Mutating a nanobody against a Pseudomonas Imm26 family immunity protein

The target is an Imm26 family immunity protein from Pseudomonas: MKAENTIKAGDYFTVPLSDGRFALCQGIWNGVNSDKKKFKNIFAFCVLSVSNDKLPSDNGSYLEFEYNKKKFKVIFSALEKISSGEWQVVGSGLLEKREFKDFYFNMAGTLYCNGDPVGVLPLDEYQRYITLAVSGYALIDKFLMQY

The starting binder is a nanobody, numbered sequentially rather than by an antibody scheme: QVQLVESGGGLVQPGGSLRLSCAASGSDVSTAVMGWYRQAPGKQRELVAHIFVNGNTDYADSVKGRFTISRDNAKNTVYLQMNSLKPEDTAVYYCNEKELVVDDDGLYRVTWKSSWGQGTQVTVSS

Folding the sequences together gives this model.
Amino acid sequence: MKAENTIKAGDYFTVPLSDGRFALCQGIWNGVNSDKKKFKNIFAFCVLSVSNDKLPSDNGSYLEFEYNKKKFKVIFSALEKISSGEWQVVGSGLLEKREFKDFYFNMAGTLYCNGDPVGVLPLDEYQRYITLAVSGYALIDKFLMQY
Amino acid sequence: QVQLVESGGGLVQPGGSLRLSCAASGSDVSTAVMGWYRQAPGKQRELVAHIFVNGNTDYADSVKGRFTISRDNAKNTVYLQMNSLKPEDTAVYYCNEKELVVDDDGLYRVTWKSSWGQGTQVTVSS
């Protein structure tokens, strides 16, 4: 019997930081049901808070990060640490009134909504949308350490 | 009203075992994050173990490999099996229920509503 954990859009989960703190995060989208193989092992999430509490509360809005002079709120990640339980799912919630209820992202000029292709972008519109760029776990820890 | 009633504490020699029980009423243990905490005299209450809604568990480093948290949904009861007990495990052990509360006020703020039992004493002494 396979004891792998899953995540769905709206789920809350915790991420342990290298300094012993914890981040409370919310899943935005996952690619497990995508027709595209490259999406099947990744998901997107936002971060609500970072604290010493193993079950953090949040402050009501997604945290903003900076990397290479670009600001962002959405992190794309491999699913491995969700599956293993190192990133612990702690509950479920809704995205209806959140920023990314309908999650649009650009990958190589194709616009996706919740992982489904919905159009081809002109080059001058690429910057209007979040670009899919998967971050490794060490880099994600570096992002979370900004708080 | 949530009520949590612990039992199974007592006096035991080092190396011994105890099994704590936490019977819940007014709530459903299968839909909450259940936990055991402990407090030794003069110290802050500290986490011992959690069991999450999906059945995953985590443990404080000081008890890993010795303690096991489990849940019986039919009896609405959570257990803590404590093996290889040490004098430093001496404490009052508390059952805790944390319910995730998400405010539907446009930002879906997350807070945790805690309920606590009254505690059961565990003493590890020769």

All structures and binding effects here are computed, not measured.

The first mutant changes D to E at position 104 and L to F at position 107, both in the binder's CDR3 loop. The predicted effect on binding is negative. In the parent, D104 forms a salt bridge with target K97, and the backbone of L107 hydrogen bonds to target R98. Neither new residue holds a steady contact, so keeping the negative charge does not by itself keep the salt bridge. The starting design remains the parent.

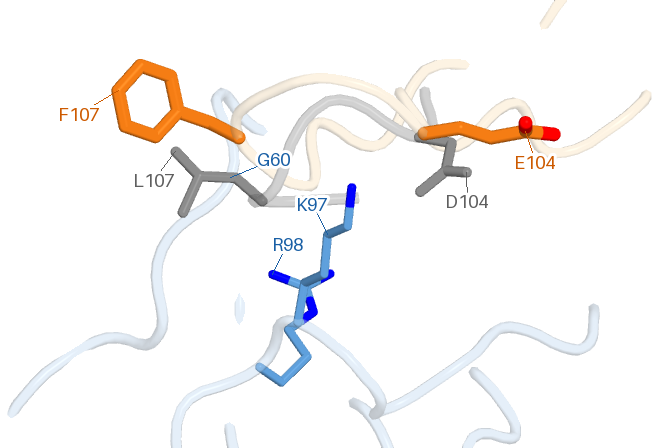
D to E at position 104 and L to F at position 107, with old side chains gray, new ones orange, and target G60, K97 and R98 blue. The close-ups each come from a single predicted structure, whose polar contacts are dashed; a bond that most other predictions lack is treated as absent in the text.

A CDR2 mutant with F to Y at position 52 and V to L at position 53 is predicted to bind more strongly. Y52 lies against target Q88 and V90, as F52 does. V53 has no lasting contact, whereas the longer L53 reaches V90 and G91 on the same target strand, and binder V33 now meets target L55. Broader nonpolar contact is a plausible reason, though the two mutations are not separated. Both are carried forward.

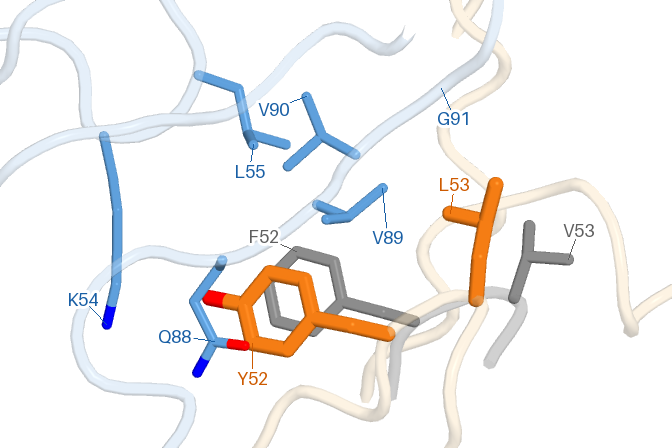
F to Y at position 52 and V to L at position 53, beside target Q88, V89, V90 and G91.

Next comes L to F at position 53, whose modelled binding is weaker than the parent's. The ring keeps leucine's contacts with target V90 and G91 and adds V89, so the contacts do not explain the loss. A rigid ring may simply fit this strand less comfortably. L53 stays.

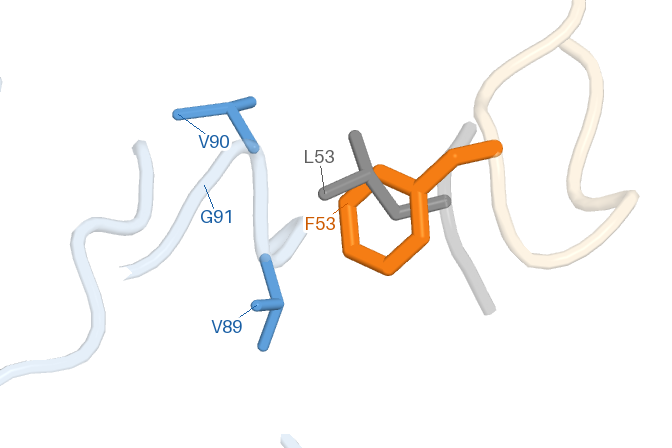
L to F at position 53, with target V89, V90 and G91.

The binder is altered by Y to G at position 108, and its predicted grip tightens. Y108 rests against target L94, K97 and R98 and hydrogen bonds to the K97 backbone. Glycine retains only the bond from its own backbone to R98. Binder R109 gains contact with target G60, but binder N56, V102 and D104 lose their respective links to target N5, Y12 and K97. These changes do not account for the improvement; perhaps glycine lets the loop relax. G108 joins the parent.

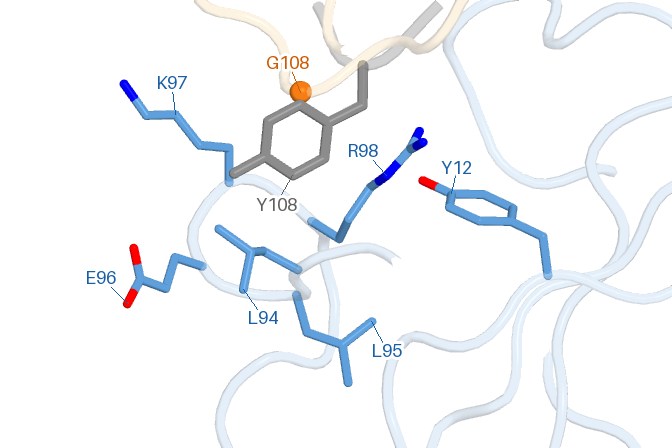
Y to G at position 108, with target L94, K97 and R98.

With N to Q at position 54 and N to G at position 56, the computed interaction gains strength over the parent. Q54 still touches target N5, but exchanges asparagine's hydrogen bond to it for one to the target T6 backbone, and also reaches target V89. G56 gives up a hydrogen bond to target Q88 and only grazes it. In CDR3, V102 regains target Y12 and D104 regains target K97. Longer reach at 54 or a freer turn at 56 could be responsible, and both mutations are kept.

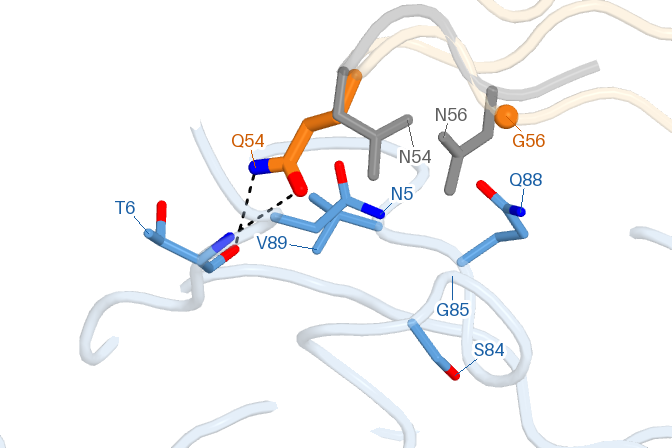
N to Q at position 54 and N to G at position 56, with target N5, T6, Q88 and V89.

For Y to N at position 52 with L to H at position 107, the predicted effect on binding is strongly negative. N52 hydrogen bonds to target Q88 and touches V89, but the ring's cover over target Q88 and V90 is gone. H107 loses leucine's contact with target G60 and its backbone bond to R98. Binder V102 and D104 also let go of target Y12 and K97. This pair alone cannot show which mutation costs more, and neither is kept.

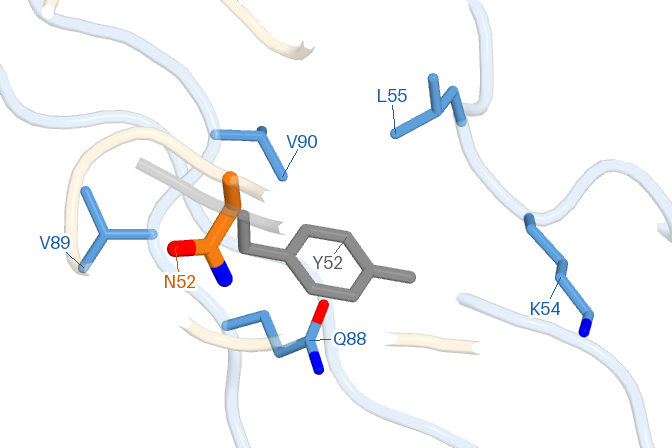
Y to N at position 52, with target Q88, V89 and V90.

The mutant carrying Y to S at position 52 and Q to H at position 54 is expected to bind far less strongly. The small serine touches target Q88 but no longer V90. H54 stays against target N5 and V89, without glutamine's bond to the T6 backbone. The links from binder V102 and D104 to target Y12 and K97 again disappear, suggesting that changes in CDR2 can affect how CDR3 sits. The parent is unchanged.

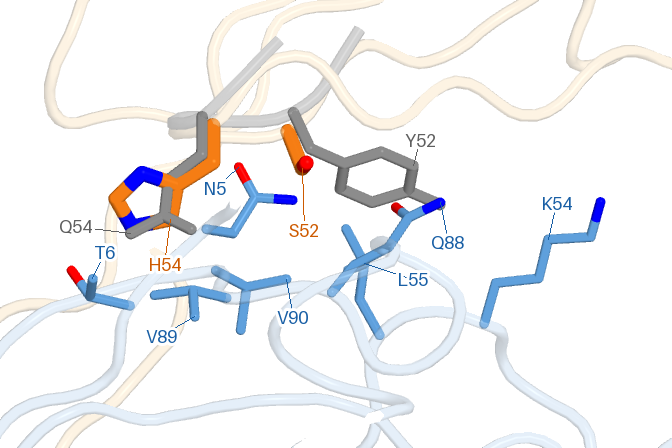
Y to S at position 52 and Q to H at position 54, with target N5, T6, Q88, V89 and V90.

Y to N at position 52 is now assessed alone, and its computed binding is much weaker than the parent's. A hydrogen bond to target Q88 replaces the ring's packing against Q88 and V90, and the same two CDR3 contacts drop away. This mutation is therefore enough for a large loss without any change at 107. One polar bond apparently cannot replace a broad aromatic face, so Y52 stays.

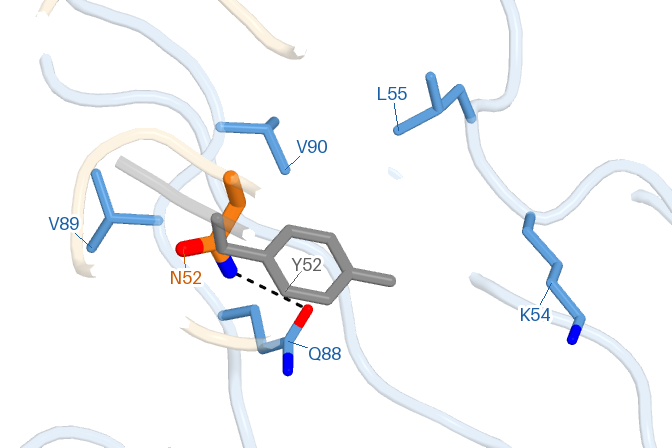
Y to N at position 52, among target K54, L55, Q88, V89 and V90.

Changing Y to D at position 52 greatly loosens the binder's modelled grip. Aspartate both touches and hydrogen bonds to target Q88, yet misses V90, and binder V102 and D104 once more lose their partners. Asparagine, serine and aspartate all fall short of target V90, which suggests that covering this nonpolar side chain is part of the ring's value. The mutation is dropped.

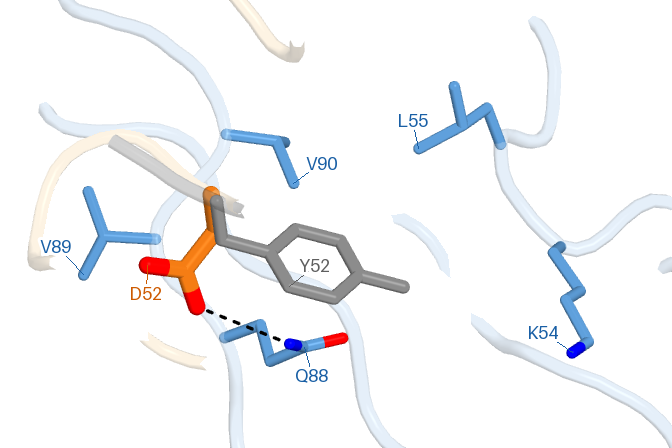
Y to D at position 52, with target Q88, V89 and V90.

With D to Y at position 104 and L to G at position 107, the predicted interaction gains strength over the parent. Y104 trades the salt bridge with target K97 for packing against target L94 and a hydrogen bond to its backbone. G107 only brushes target G60 and R98, where leucine has a firmer contact and a backbone bond. An exposed salt bridge often contributes little because water competes for both charges, so a ring on a leucine may be a good exchange, although glycine could also help the loop turn. This mutant becomes the parent.

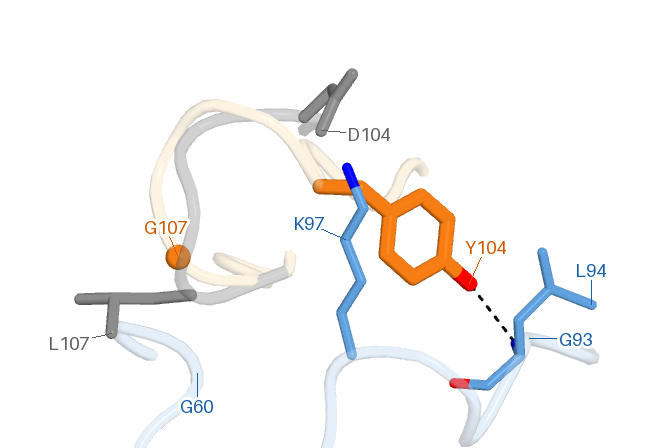
D to Y at position 104 and L to G at position 107, with target G60, L94 and K97.

The computed effect of G to L at position 106 is about neutral. G106 in CDR3 only skims target N59, and leucine finds no stable partner. Binder R109 loses its contact with target N59 at no evident cost. The added nonpolar bulk seems to have nothing to bury itself against, and the parent keeps G106.

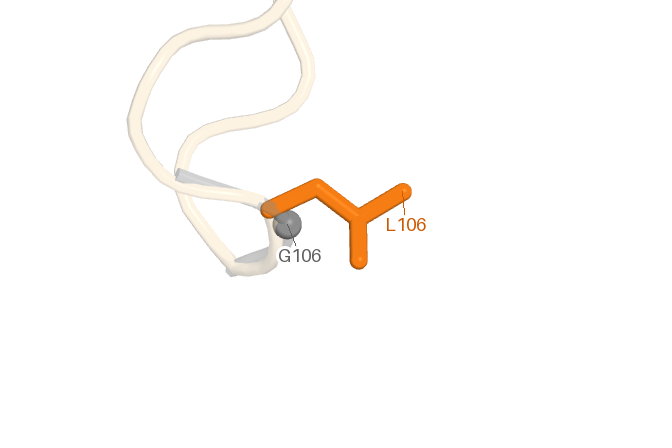
G to L at position 106, with no target residue near enough to be drawn.

The mutant with Q to N at position 54 and W to Y at position 112 is predicted to bind about as strongly as the parent. N54 leaves target N5 and T6, hydrogen bonds to the backbones of target I82, W87 and V89, and lies against Q88 and V89. Binder L53 gains packing and a backbone bond with target V89. In CDR3, Y112 touches target L55 and P56 and keeps the bond to the P56 backbone, but lacks tryptophan's bond to the L55 backbone and its contact with V90. Gains and losses may cancel. Neither mutation is carried forward.

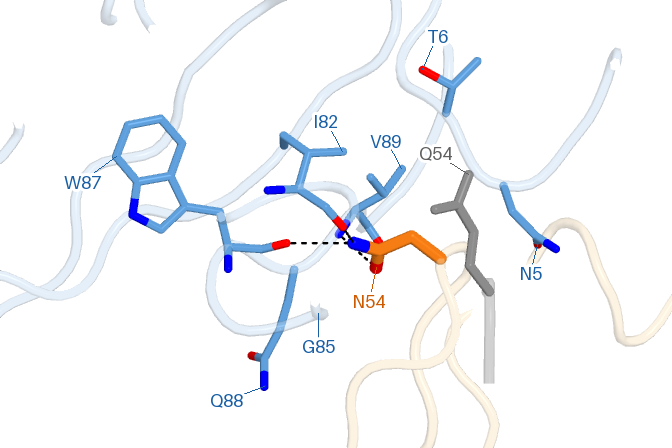
Q to N at position 54, with target N5, T6, I82, W87, Q88 and V89.

For H to W at position 50, modelled binding is on par with the parent's. H50 in CDR2 scarcely reaches target K54, while the larger tryptophan settles against both K54 and L55. The extra contact brings no clear benefit, for reasons the contacts do not reveal. H50 stays.

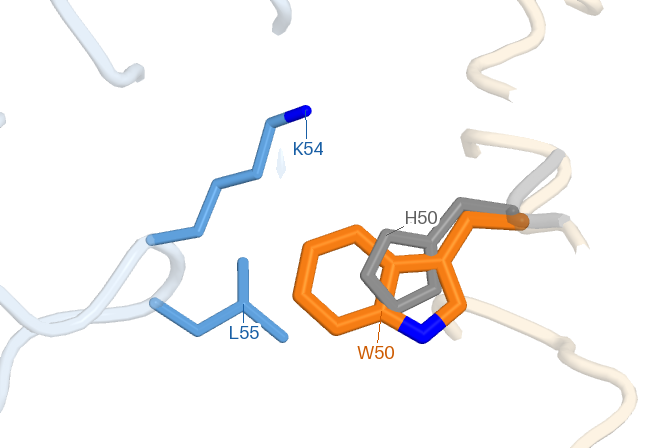
H to W at position 50, with target K54 and L55.

The binder is altered by Q to N at position 54 and G to N at position 56, and its predicted grip loosens. Both restored asparagines hydrogen bond to target N5, and N56 also to target Q88, but glutamine's packing against N5 and V89 and its bond to the T6 backbone are lost. Since N54 is tolerated in the earlier mutant containing G56 and Y112, losing glycine may matter more, though no single mutation tests this. The parent stands.

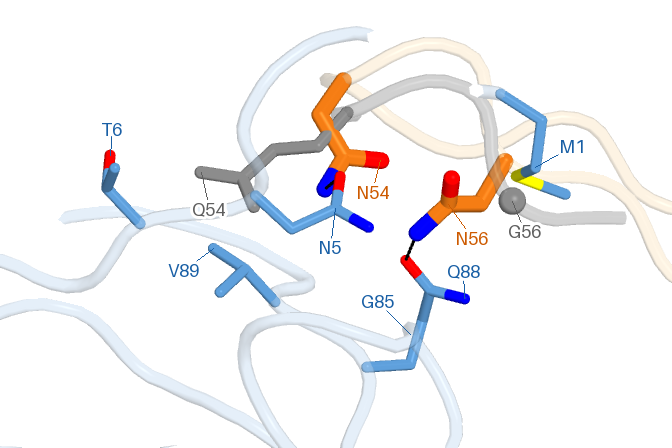
Q to N at position 54 and G to N at position 56, with target N5, T6, Q88 and V89.

With Y to F at position 52 and L to F at position 53, the computed interaction loses a great deal of strength. F52 still covers target Q88 and V90. F53 touches target V89 and V90 but not G91, which binder L100 also loses. The drop is larger than for F53 alone, hinting that the tyrosine hydroxyl helps or that the two phenylalanines fit poorly together, but the parent differs between those comparisons. Both mutations are dropped.

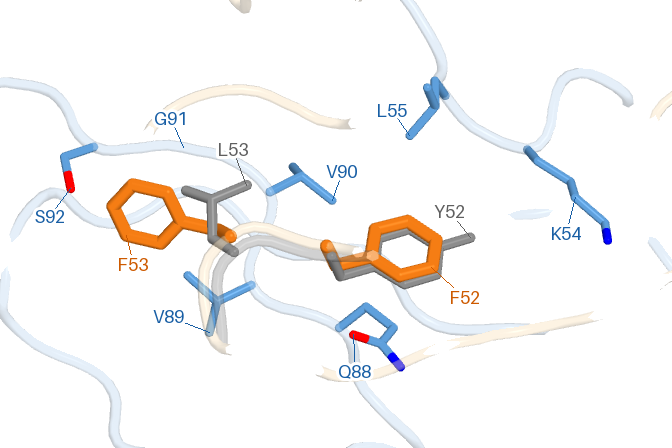
Y to F at position 52 and L to F at position 53, with target Q88, V89, V90 and G91.

The predicted effect of G to P at position 107 with G to R at position 108 is roughly neutral. P107 only grazes target G60. R108 gives up the backbone bond to target R98, but hydrogen bonds to target Q26 and Y62, rests against L48 and Y62, and forms a salt bridge with target D58. Binder R109 loses target N59. The cost of stripping water from arginine or reshaping the loop may offset the new contacts. Both glycines stay.

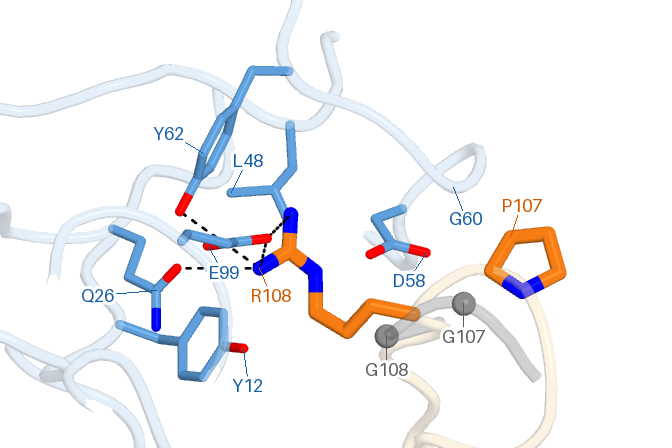
G to P at position 107 and G to R at position 108, with target Q26, L48, D58, G60 and Y62.

The best design overall carries Y52, L53, Q54, G56, Y104, G107 and G108. It is predicted to bind far better than the start, with a confidently modelled interface, and its sequence is: QVQLVESGGGLVQPGGSLRLSCAASGSDVSTAVMGWYRQAPGKQRELVAHIYLQGGTDYADSVKGRFTISRDNAKNTVYLQMNSLKPEDTAVYYCNEKELVVDYDGGGRVTWKSSWGQGTQVTVSS

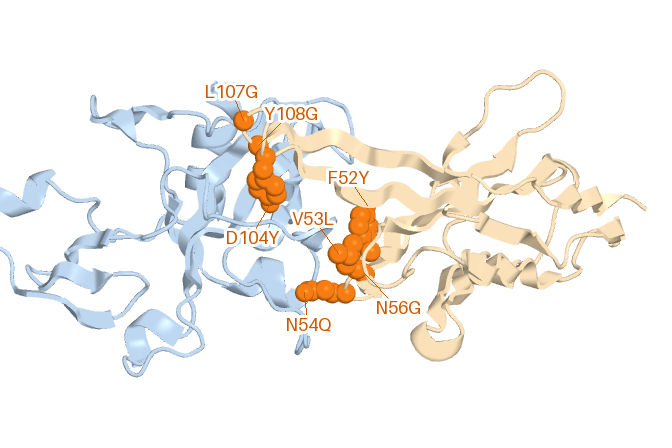
The final complex, with the target pale blue, the binder pale orange, and side chains that differ from the start as orange spheres.

Against this target, the predictions favor a CDR2 that covers the target strand from Q88 to G91. The clearest preference is an aromatic ring at binder position 52, tyrosine in the best design, lying across target Q88 and V90. Beside it they favor leucine at 53, and glutamine at 54 paired with glycine at 56. In CDR3 they favor glycine at 108, and tyrosine at 104 against target L94 together with glycine at 107.

Unchanged residues carry the rest of the modelled interface, though none is tested alone. Binder L100, V102 and V110 give target Y12 nonpolar partners, V110 pairs with the backbone of target D58, binder V33 and W112 span target L55 and V90, and binder D58 forms a salt bridge with target K54.

The predictions argue against small polar or acidic residues at 52, phenylalanine at 53, asparagines at both 54 and 56, and E104 combined with F107. Larger side chains at 50 and 106, or R108 with P107, bring no clear predicted gain, even where they add contacts.